The target was a GyrI-like domain-containing protein from Betaproteobacteria.

Target sequence: MQAKLEAKVLNLPPVNIAYQRYIGPYGPGIGKFWNDTFMPWCVANHVERHATFGIAHDDPHQTDPEKCRYDAGVEVAGDFKAIEPTYLTTLPGGRYAVAEFAGTATEIGAAWTTLFREWLPANGWQVDNRPCFERYLPDTKFDAKTGAFECELCISVRPL

Starting minibinder: MIKYYTFVFRLFLRGEDRDVIVNVEYDEDDDDLRLYDISDDGVSDLRLIFIYRFIYWYLQDNR

Here is the predicted structure of the unmutated complex.
Amino acid sequence: MQAKLEAKVLNLPPVNIAYQRYIGPYGPGIGKFWNDTFMPWCVANHVERHATFGIAHDDPHQTDPEKCRYDAGVEVAGDFKAIEPTYLTTLPGGRYAVAEFAGTATEIGAAWTTLFREWLPANGWQVDNRPCFERYLPDTKFDAKTGAFECELCISVRPL
Amino acid sequence: MIKYYTFVFRLFLRGEDRDVIVNVEYDEDDDDLRLYDISDDGVSDLRLIFIYRFIYWYLQDNR
């Protein structure tokens, strides 16, 4: 029996984000995208201390890996202005299963699987058609000794 | 088996490009990756999360 993942269904507010899109296989390319492209943009635009979001839009089991879409986003004010390759959108509010993840890169994939396959149905929820995402708080910490980090795993949900 | 790797990242930090050396220990038996040395203390924790995740996936692809 794996350790129980702590999750709650919360009614989240909508969030305005500025985002940049990665298209390609989910994996090391996403980490490179955050470090080489997205985070430098955040620093240059003075939003690096805002909440950030990793948003996978496609299921790699159903979409050609070379066509999978992933957005790296950062919370911005409603009057924020952006130019290509940065775009603006509002992440919809509503009901989300929110799990506080604390662990390493070796563990986060299993945490997502447990939420989708075990926690949601056990608690009377199914996935909605709004985005699912990893949310990183501005004060997120990384433990270099263990590789541990924290984020929120957010799955849009509707009742079974 | 424990293996040691050195990665060099060219990061834009404090107004200029800098080489950041990241030394890691990977225990293949436990699937445990640890960053034990980083040559620049100005790399934010958020960046380190995605550096760590990049290294992990890279090592998985090359096992």
């Amino acid at each position: 029996m794996q350790a129980k993942l702590e999750a709650k269904v919360l009614n989240l507010p909508p969030v305005n984000i500025a985002y940049q899109r990665y298209i390609g296989p989910y994996g090391p390319g996403i980490g490179k995208f955050w470090n080489d492209t997205f985070m430098p943009w955040c620093v240059a635009n003075h939003v690096e201390r805002h909440a950030t979001f990793g948003i996978a839009h496609d299921d790699p089991h159903q979409t050609d890996p070379e066509k999978c879409r992933y957005d790296a986003g950062v919370e911005v004010a409603g009057d924020f202005k952006a130019i290509e390759p940065t775009y603006l959108t509002t992440l919809p509010g509503g009901r989300y299963a929110v799990a506080e993840f604390a662990g390493t890169a070796t563990e986060i994939g299993a945490a997502w699987t447990t939420l989708f396959r075990e926690w949601l149905p056990a608690n009377g929820w199914q996935v909605d058609n709004r985005p699912c995402f990893e949310r990183y708080l501005p004060d997120t910490k990384f433990d270099a000794k263990t590789g541990a980090f924290e984020c929120e795993l957010c799955i849009s949900v509707r009742p079974l | 088996m424990i293996k040691y790797y050195t990665f060099v990242f060219r990061l834009f930090l404090r107004g200029e490009d800098r080489d950041v050396i990241v030394n890691v220990e990977y225990d293949e038996d436990d699937d445990d990756l640890r960053l034990y040395d980083i040559s620049d203390d100005g790399v934010s924790d958020l960046r380190l999360i995605f550096i760590y995740r990049f290294i992990y996936w890279y090592l998985q692809d090359n096992r």

Every structure and binding effect described here was computed, not measured.

## Round 1

For the L46->Q, I49->V variant, binding probably deteriorated, and no reliable complex emerged. In the starting design, these helix residues had lain against the target's W34, M39, Y136, F142 and F149. A polar amide and a shorter side chain presumably suited that greasy surface less well.

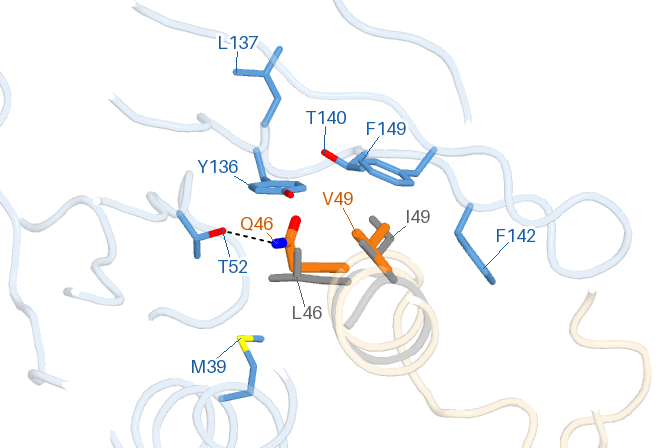
L46->Q and I49->V near target M39, Y136 and F142, with old side chains gray, new ones orange and target residues blue. Only one of the repeated predictions is pictured each time, with dashes for its possible hydrogen bonds; the discussion ignores those that don't recur across predictions.

## Round 2

L46->F and I49->F versus the incumbent: weaker predicted binding, again without a trustworthy pose. Both positions stayed hydrophobic, so the two rounds together suggested that size and shape mattered too.

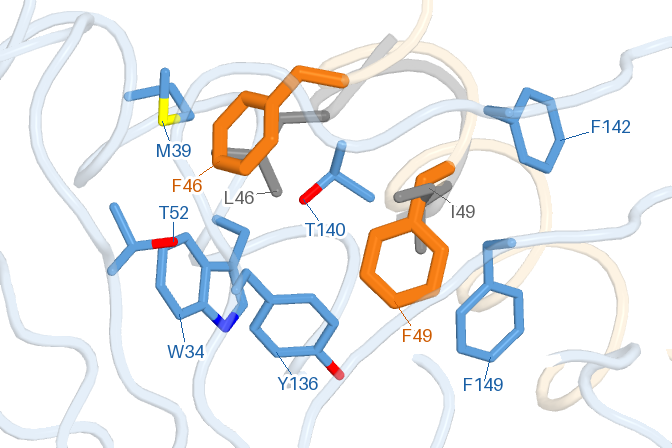
L46->F and I49->F near target W34, Y136 and F149.

## Round 3

Carrying G42->D, Y52->F and F54->Y, the binder roughly matched the incumbent in predicted binding and was not kept. Binder F52 held the target's F142 but lost T104, A105 and G147, while binder Y54 added target G31 to its contact with P28. Loop position 42 stayed clear of the target.

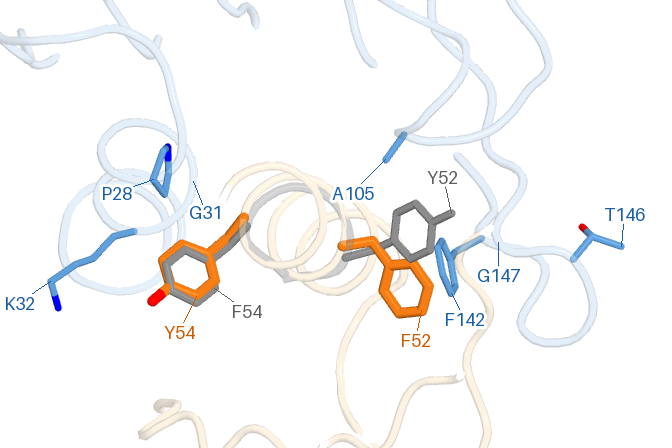
Y52->F and F54->Y near target P28, G31 and F142.

## Round 4

Relative to the incumbent, R34->V, L46->N and Y52->L made the predicted interaction weaker, leaving the pose uncertain. Binder R34 had only grazed the target. The likelier costs were another polar amide where binder L46 had met target W34 and M39, and the loss of the binder's ring beside target F142.

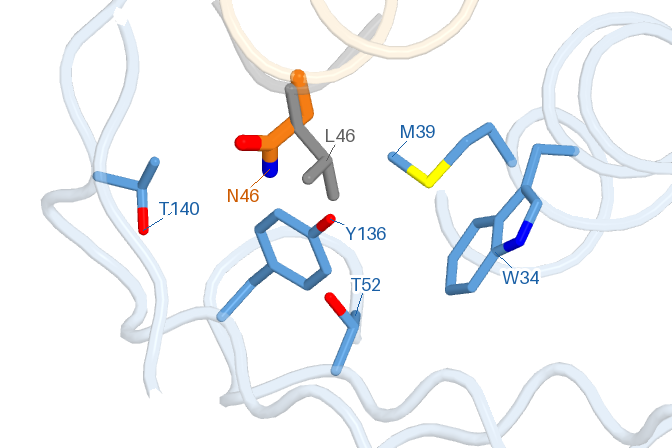
L46->N near target W34, M39 and Y136.

## Round 5

With R47->M, Y58->N and D61->S, binding probably persisted unchanged, and the incumbent stayed. Binder M47 gave up arginine's hydrogen bonds to target N35 but still lay against M39, suggesting those bonds were dispensable. Binder positions 58 and 61 had merely brushed target P28.

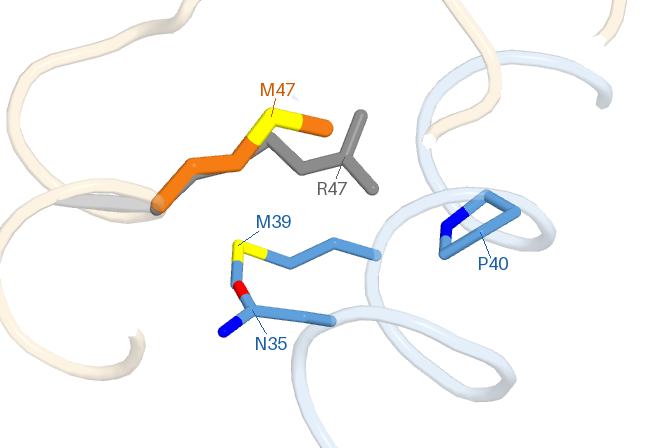
R47->M near target N35, M39 and P40.

## Round 6

R47->F and R53->I against the incumbent: weaker in prediction, with no dependable complex. Binder R53 had formed a salt bridge with target E134 and a hydrogen bond to Y136, neither possible for isoleucine. Since position 47 had tolerated methionine, I suspected 53 more.

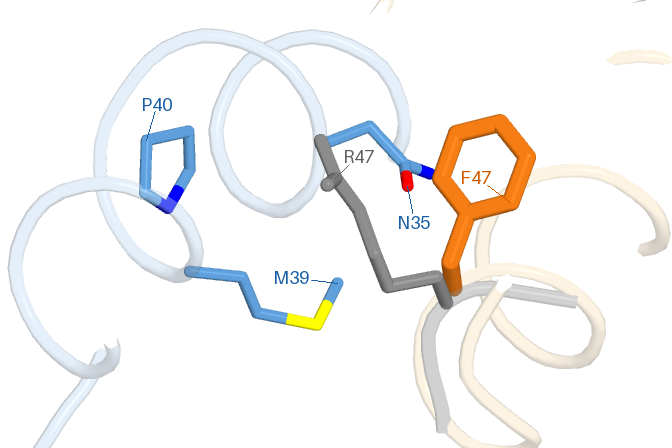
R47->F, laid onto the earlier design's pose, near target N35 and M39.

## Round 7

The binder carrying R34->Q and F50->W far outperformed the incumbent in predicted binding and replaced it. Binder W50 lay against target W34 and Y136, as phenylalanine had, and its broader ring plausibly filled that aromatic site better. Along the helix, binder F54 gained target G31 and K32, and binder W57 gained I30. Binder Q34, on a strand, only skimmed target K145.

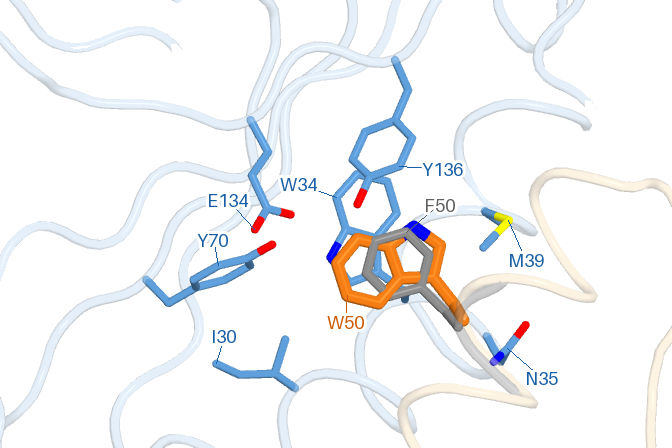
F50->W near target W34, Y70 and Y136.

## Round 8

Compared with the new incumbent, D32->E, Q34->R and W50->F made the modelled interaction much weaker. Binder position 32 made no lasting contact either way, so this essentially undid round 7. Binder F50 still reached target W34 and Y136, but farther along, the helix lost contact with target I108, I30 and P28.

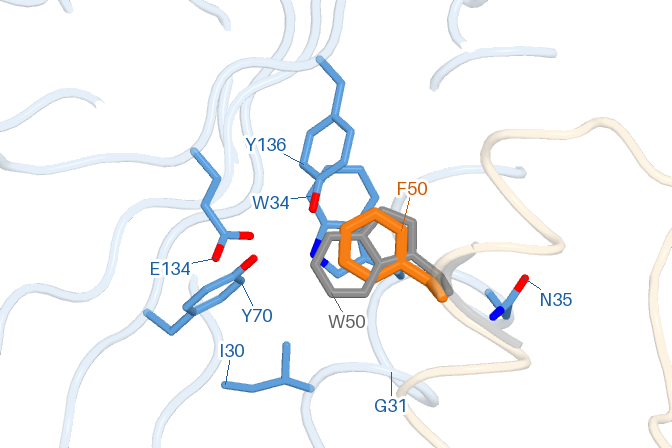
W50->F near target W34, Y70 and Y136.

## Round 9

For D45->T, Y56->T and Y58->L, binding probably declined. Binder T45 stayed beside target K141 and F142 but lost aspartate's hydrogen bond to the F142 backbone. The shorter binder T56 kept target A105 and let go of T106. Either loss could have mattered, whereas binder position 58 remained marginal.

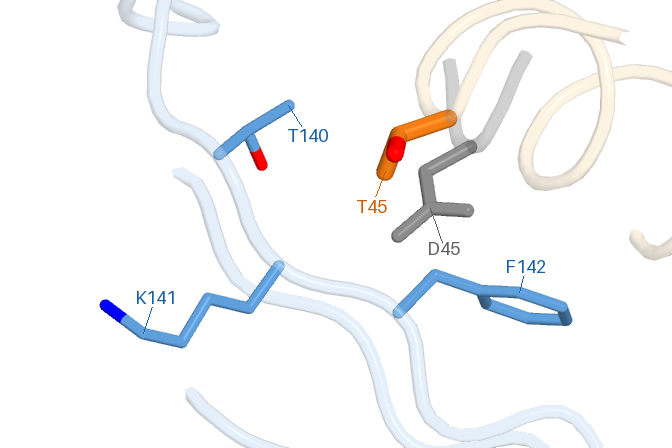
D45->T near target T140, K141 and F142.

## Round 10

L33->F, I49->R and Y56->M versus the incumbent: far weaker predicted binding, and no credible pose. Binder L33 had hardly reached the target, but I49 had sat among target Y136, F142 and F149. Burying a long, charged arginine there seemed the most likely problem.

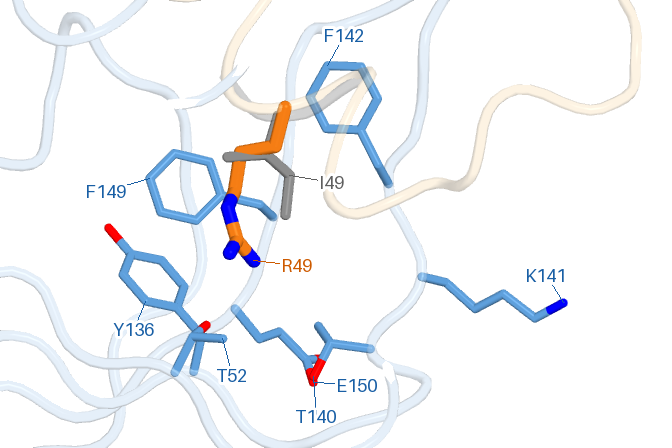
I49->R near target Y136, F142 and F149.

## Round 11

With W57->Y and D61->E, the binder about equalled the incumbent in modelled binding, and neither edit was retained. Binder Y57 covered target G27 and P28 but no longer reached I30, and binder E61 still touched P28. A smaller ring apparently sufficed here.

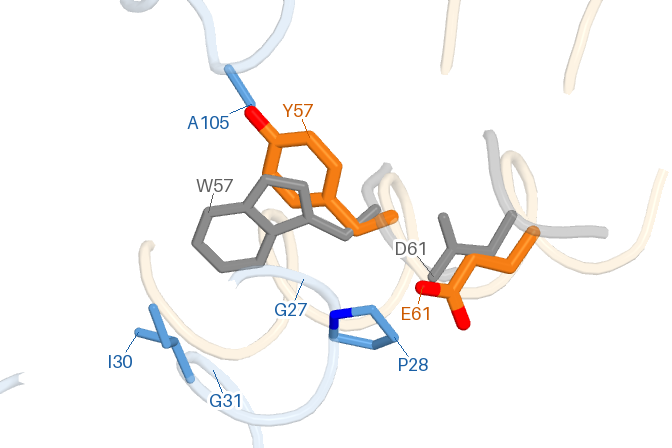
W57->Y and D61->E near target G27, P28 and I30.

## Round 12

Relative to the incumbent, W50->F, Y52->F and F54->Y weakened the predicted interaction. Binder F50 kept its aromatic partners, but binder F52 lost target T104, A105 and F149, and binder Y54 lost target G31 and K32. The latter two edits had been tolerated in round 3, which pointed to tryptophan at 50 as the important difference.

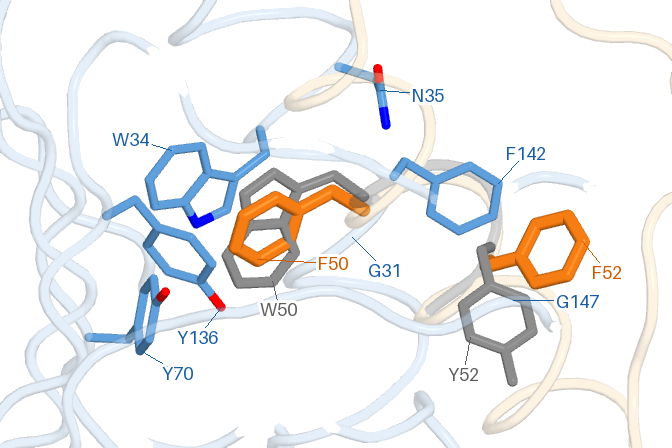
W50->F and Y52->F near target W34, Y136 and F142.

## Round 13

For the D31->Y, R47->I variant, binding probably deteriorated sharply, and the pose was unresolved. Binder D31 had touched target T106, while binder R47 had lain on M39 and bonded to the N35 backbone. A bulky ring on the strand or a beta-branched residue in the helix might each have fitted poorly.

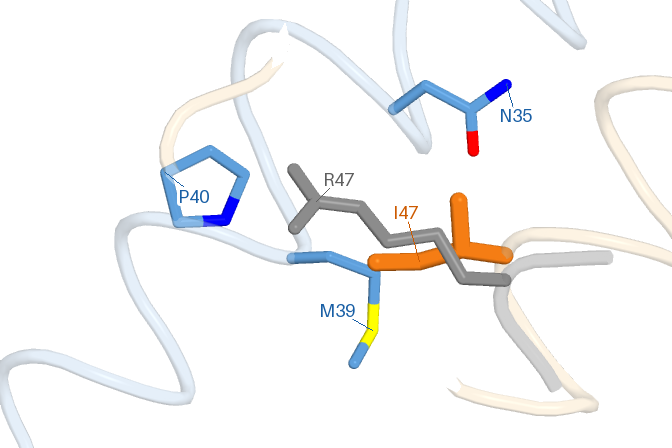
R47->I near target N35, M39 and P40.

## Round 14

L33->Q, I51->F and Y52->F against the incumbent: much weaker in prediction, with no reliable docking. Y52->F had appeared before without upsetting the pose, and binder L33 and I51 had only brushed target T146 and N35, respectively. The contacts did not explain so large a drop.

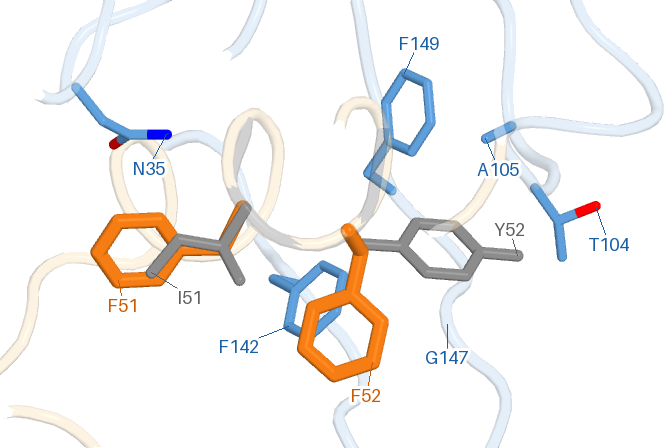
Y52->F and I51->F near target N35, A105 and F142.

## Round 15

Carrying F12->P, R47->Y and W57->Y, the binder far surpassed the incumbent in predicted binding and took its place. Binder P12, on the first strand, met target P40 and V43, where the incumbent's phenylalanine had made no lasting contact. Binder Y47 lay across target N35 and M39, preserving the hydrogen bond to the N35 backbone, and binder Y57 bonded to the backbone of target A105. W57->Y had brought no gain in round 11, hinting at the other edits, though none was isolated.

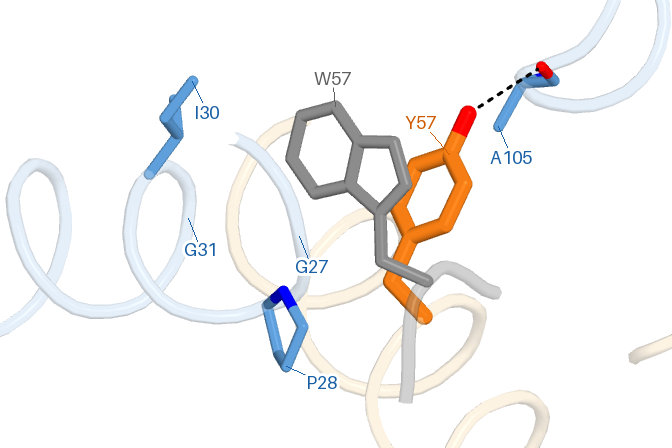
W57->Y near target G27, P28 and A105.

## Round 16

Compared with this incumbent, D31->L, D45->Y and Y47->R made the predicted interaction far weaker, leaving no convincing complex. Arginine at 47 had supported a pose earlier, and binder D31 scarcely touched the target. That cast suspicion on replacing the small binder D45, bonded to the target's F142 backbone, with a large ring.

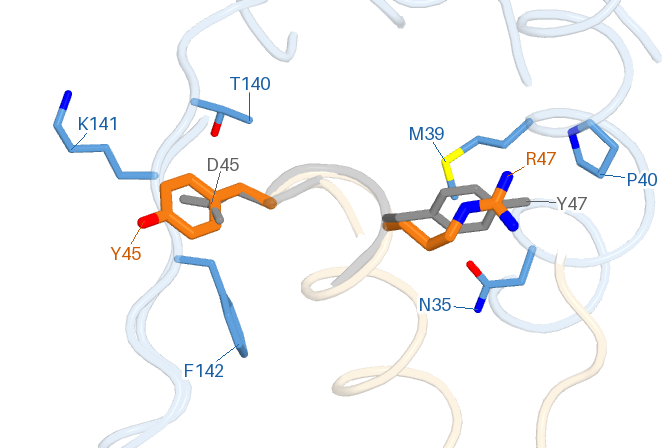
Y47->R and D45->Y near target N35, M39 and F142.

## Round 17

With Q34->K and Y57->F, binding probably stayed about the same, and the incumbent remained. Binder K34 touched target K145 as glutamine had. Binder F57 still covered target G27 and P28 but lost the hydrogen bond to A105, suggesting that the ring mattered more than its hydroxyl.

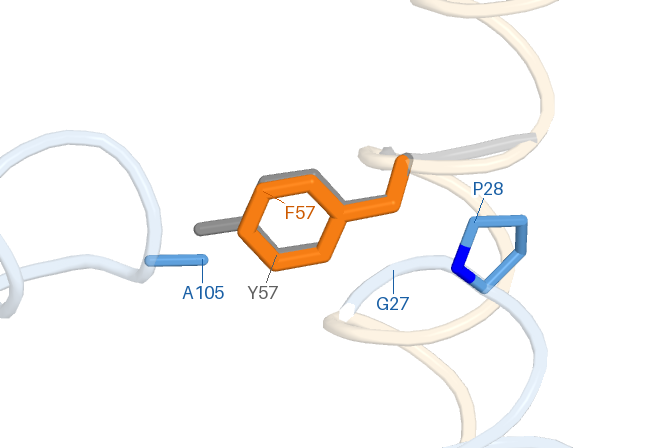
Y57->F near target G27, P28 and A105.

## Round 18

D45->W and Y58->V versus the incumbent: far weaker predicted binding, without a dependable pose. Binder Y58 had been peripheral. Tryptophan at 45 removed the carboxylate and probably crowded target K141 and F142, echoing round 16.

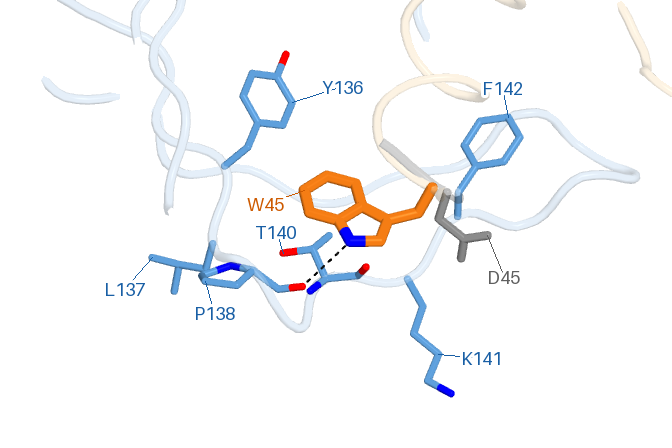
D45->W near target T140, K141 and F142.

## Round 19

The binder carrying D31->N, W50->L and I51->Y fell far short of the incumbent in predicted binding, and could not be placed reliably. Binder D31 and I51 had made only glancing contacts. Leucine probably could not replace the broad ring of binder W50 against target W34 and Y136, although added bulk at 51 had also accompanied the drop in round 14.

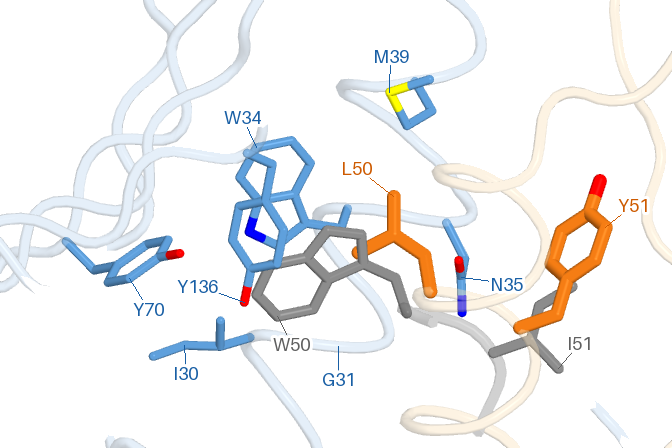
W50->L and I51->Y near target W34, N35 and Y136.

## What the target wants

The best design came from round 15 and carried F12->P, R34->Q, R47->Y, F50->W and W57->Y. Its interface was modelled with confidence, and its predicted binding was far better than the starting design's.

Final minibinder: MIKYYTFVFRLPLRGEDRDVIVNVEYDEDDDDLQLYDISDDGVSDLYLIWIYRFIYYYLQDNR

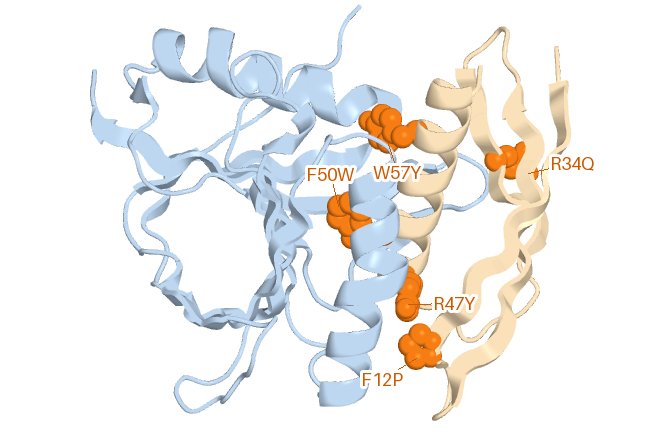
The final complex, with the target pale blue, the binder pale orange and side chains that differ from the start as orange spheres.

The predictions favored a binder helix with a closely fitted hydrophobic face: L46 and I49 against the target's M39, Y136, F142 and F149, and W50 against target W34 and Y136. Polar partners flanked that core, with binder D45 bonding to the target's F142 backbone and binder R53 pairing with target E134.

Around these, the favored design placed binder Y47 over target N35 and M39, binder Y52 beside target F142, and aromatic rings at 54 and 57 over target P28. From the binder's strands, P12 met target P40 and V43, and L35 made a backbone hydrogen bond with target A144. Binder positions 34, 57 and 61 tolerated some variation.

Most edits came in groups, so the warnings are inferences. The predictions argued against polar or aromatic replacements at binder positions 46 and 49, a smaller side chain at 50, large rings at 45 or 51, and giving up the arginine at 53.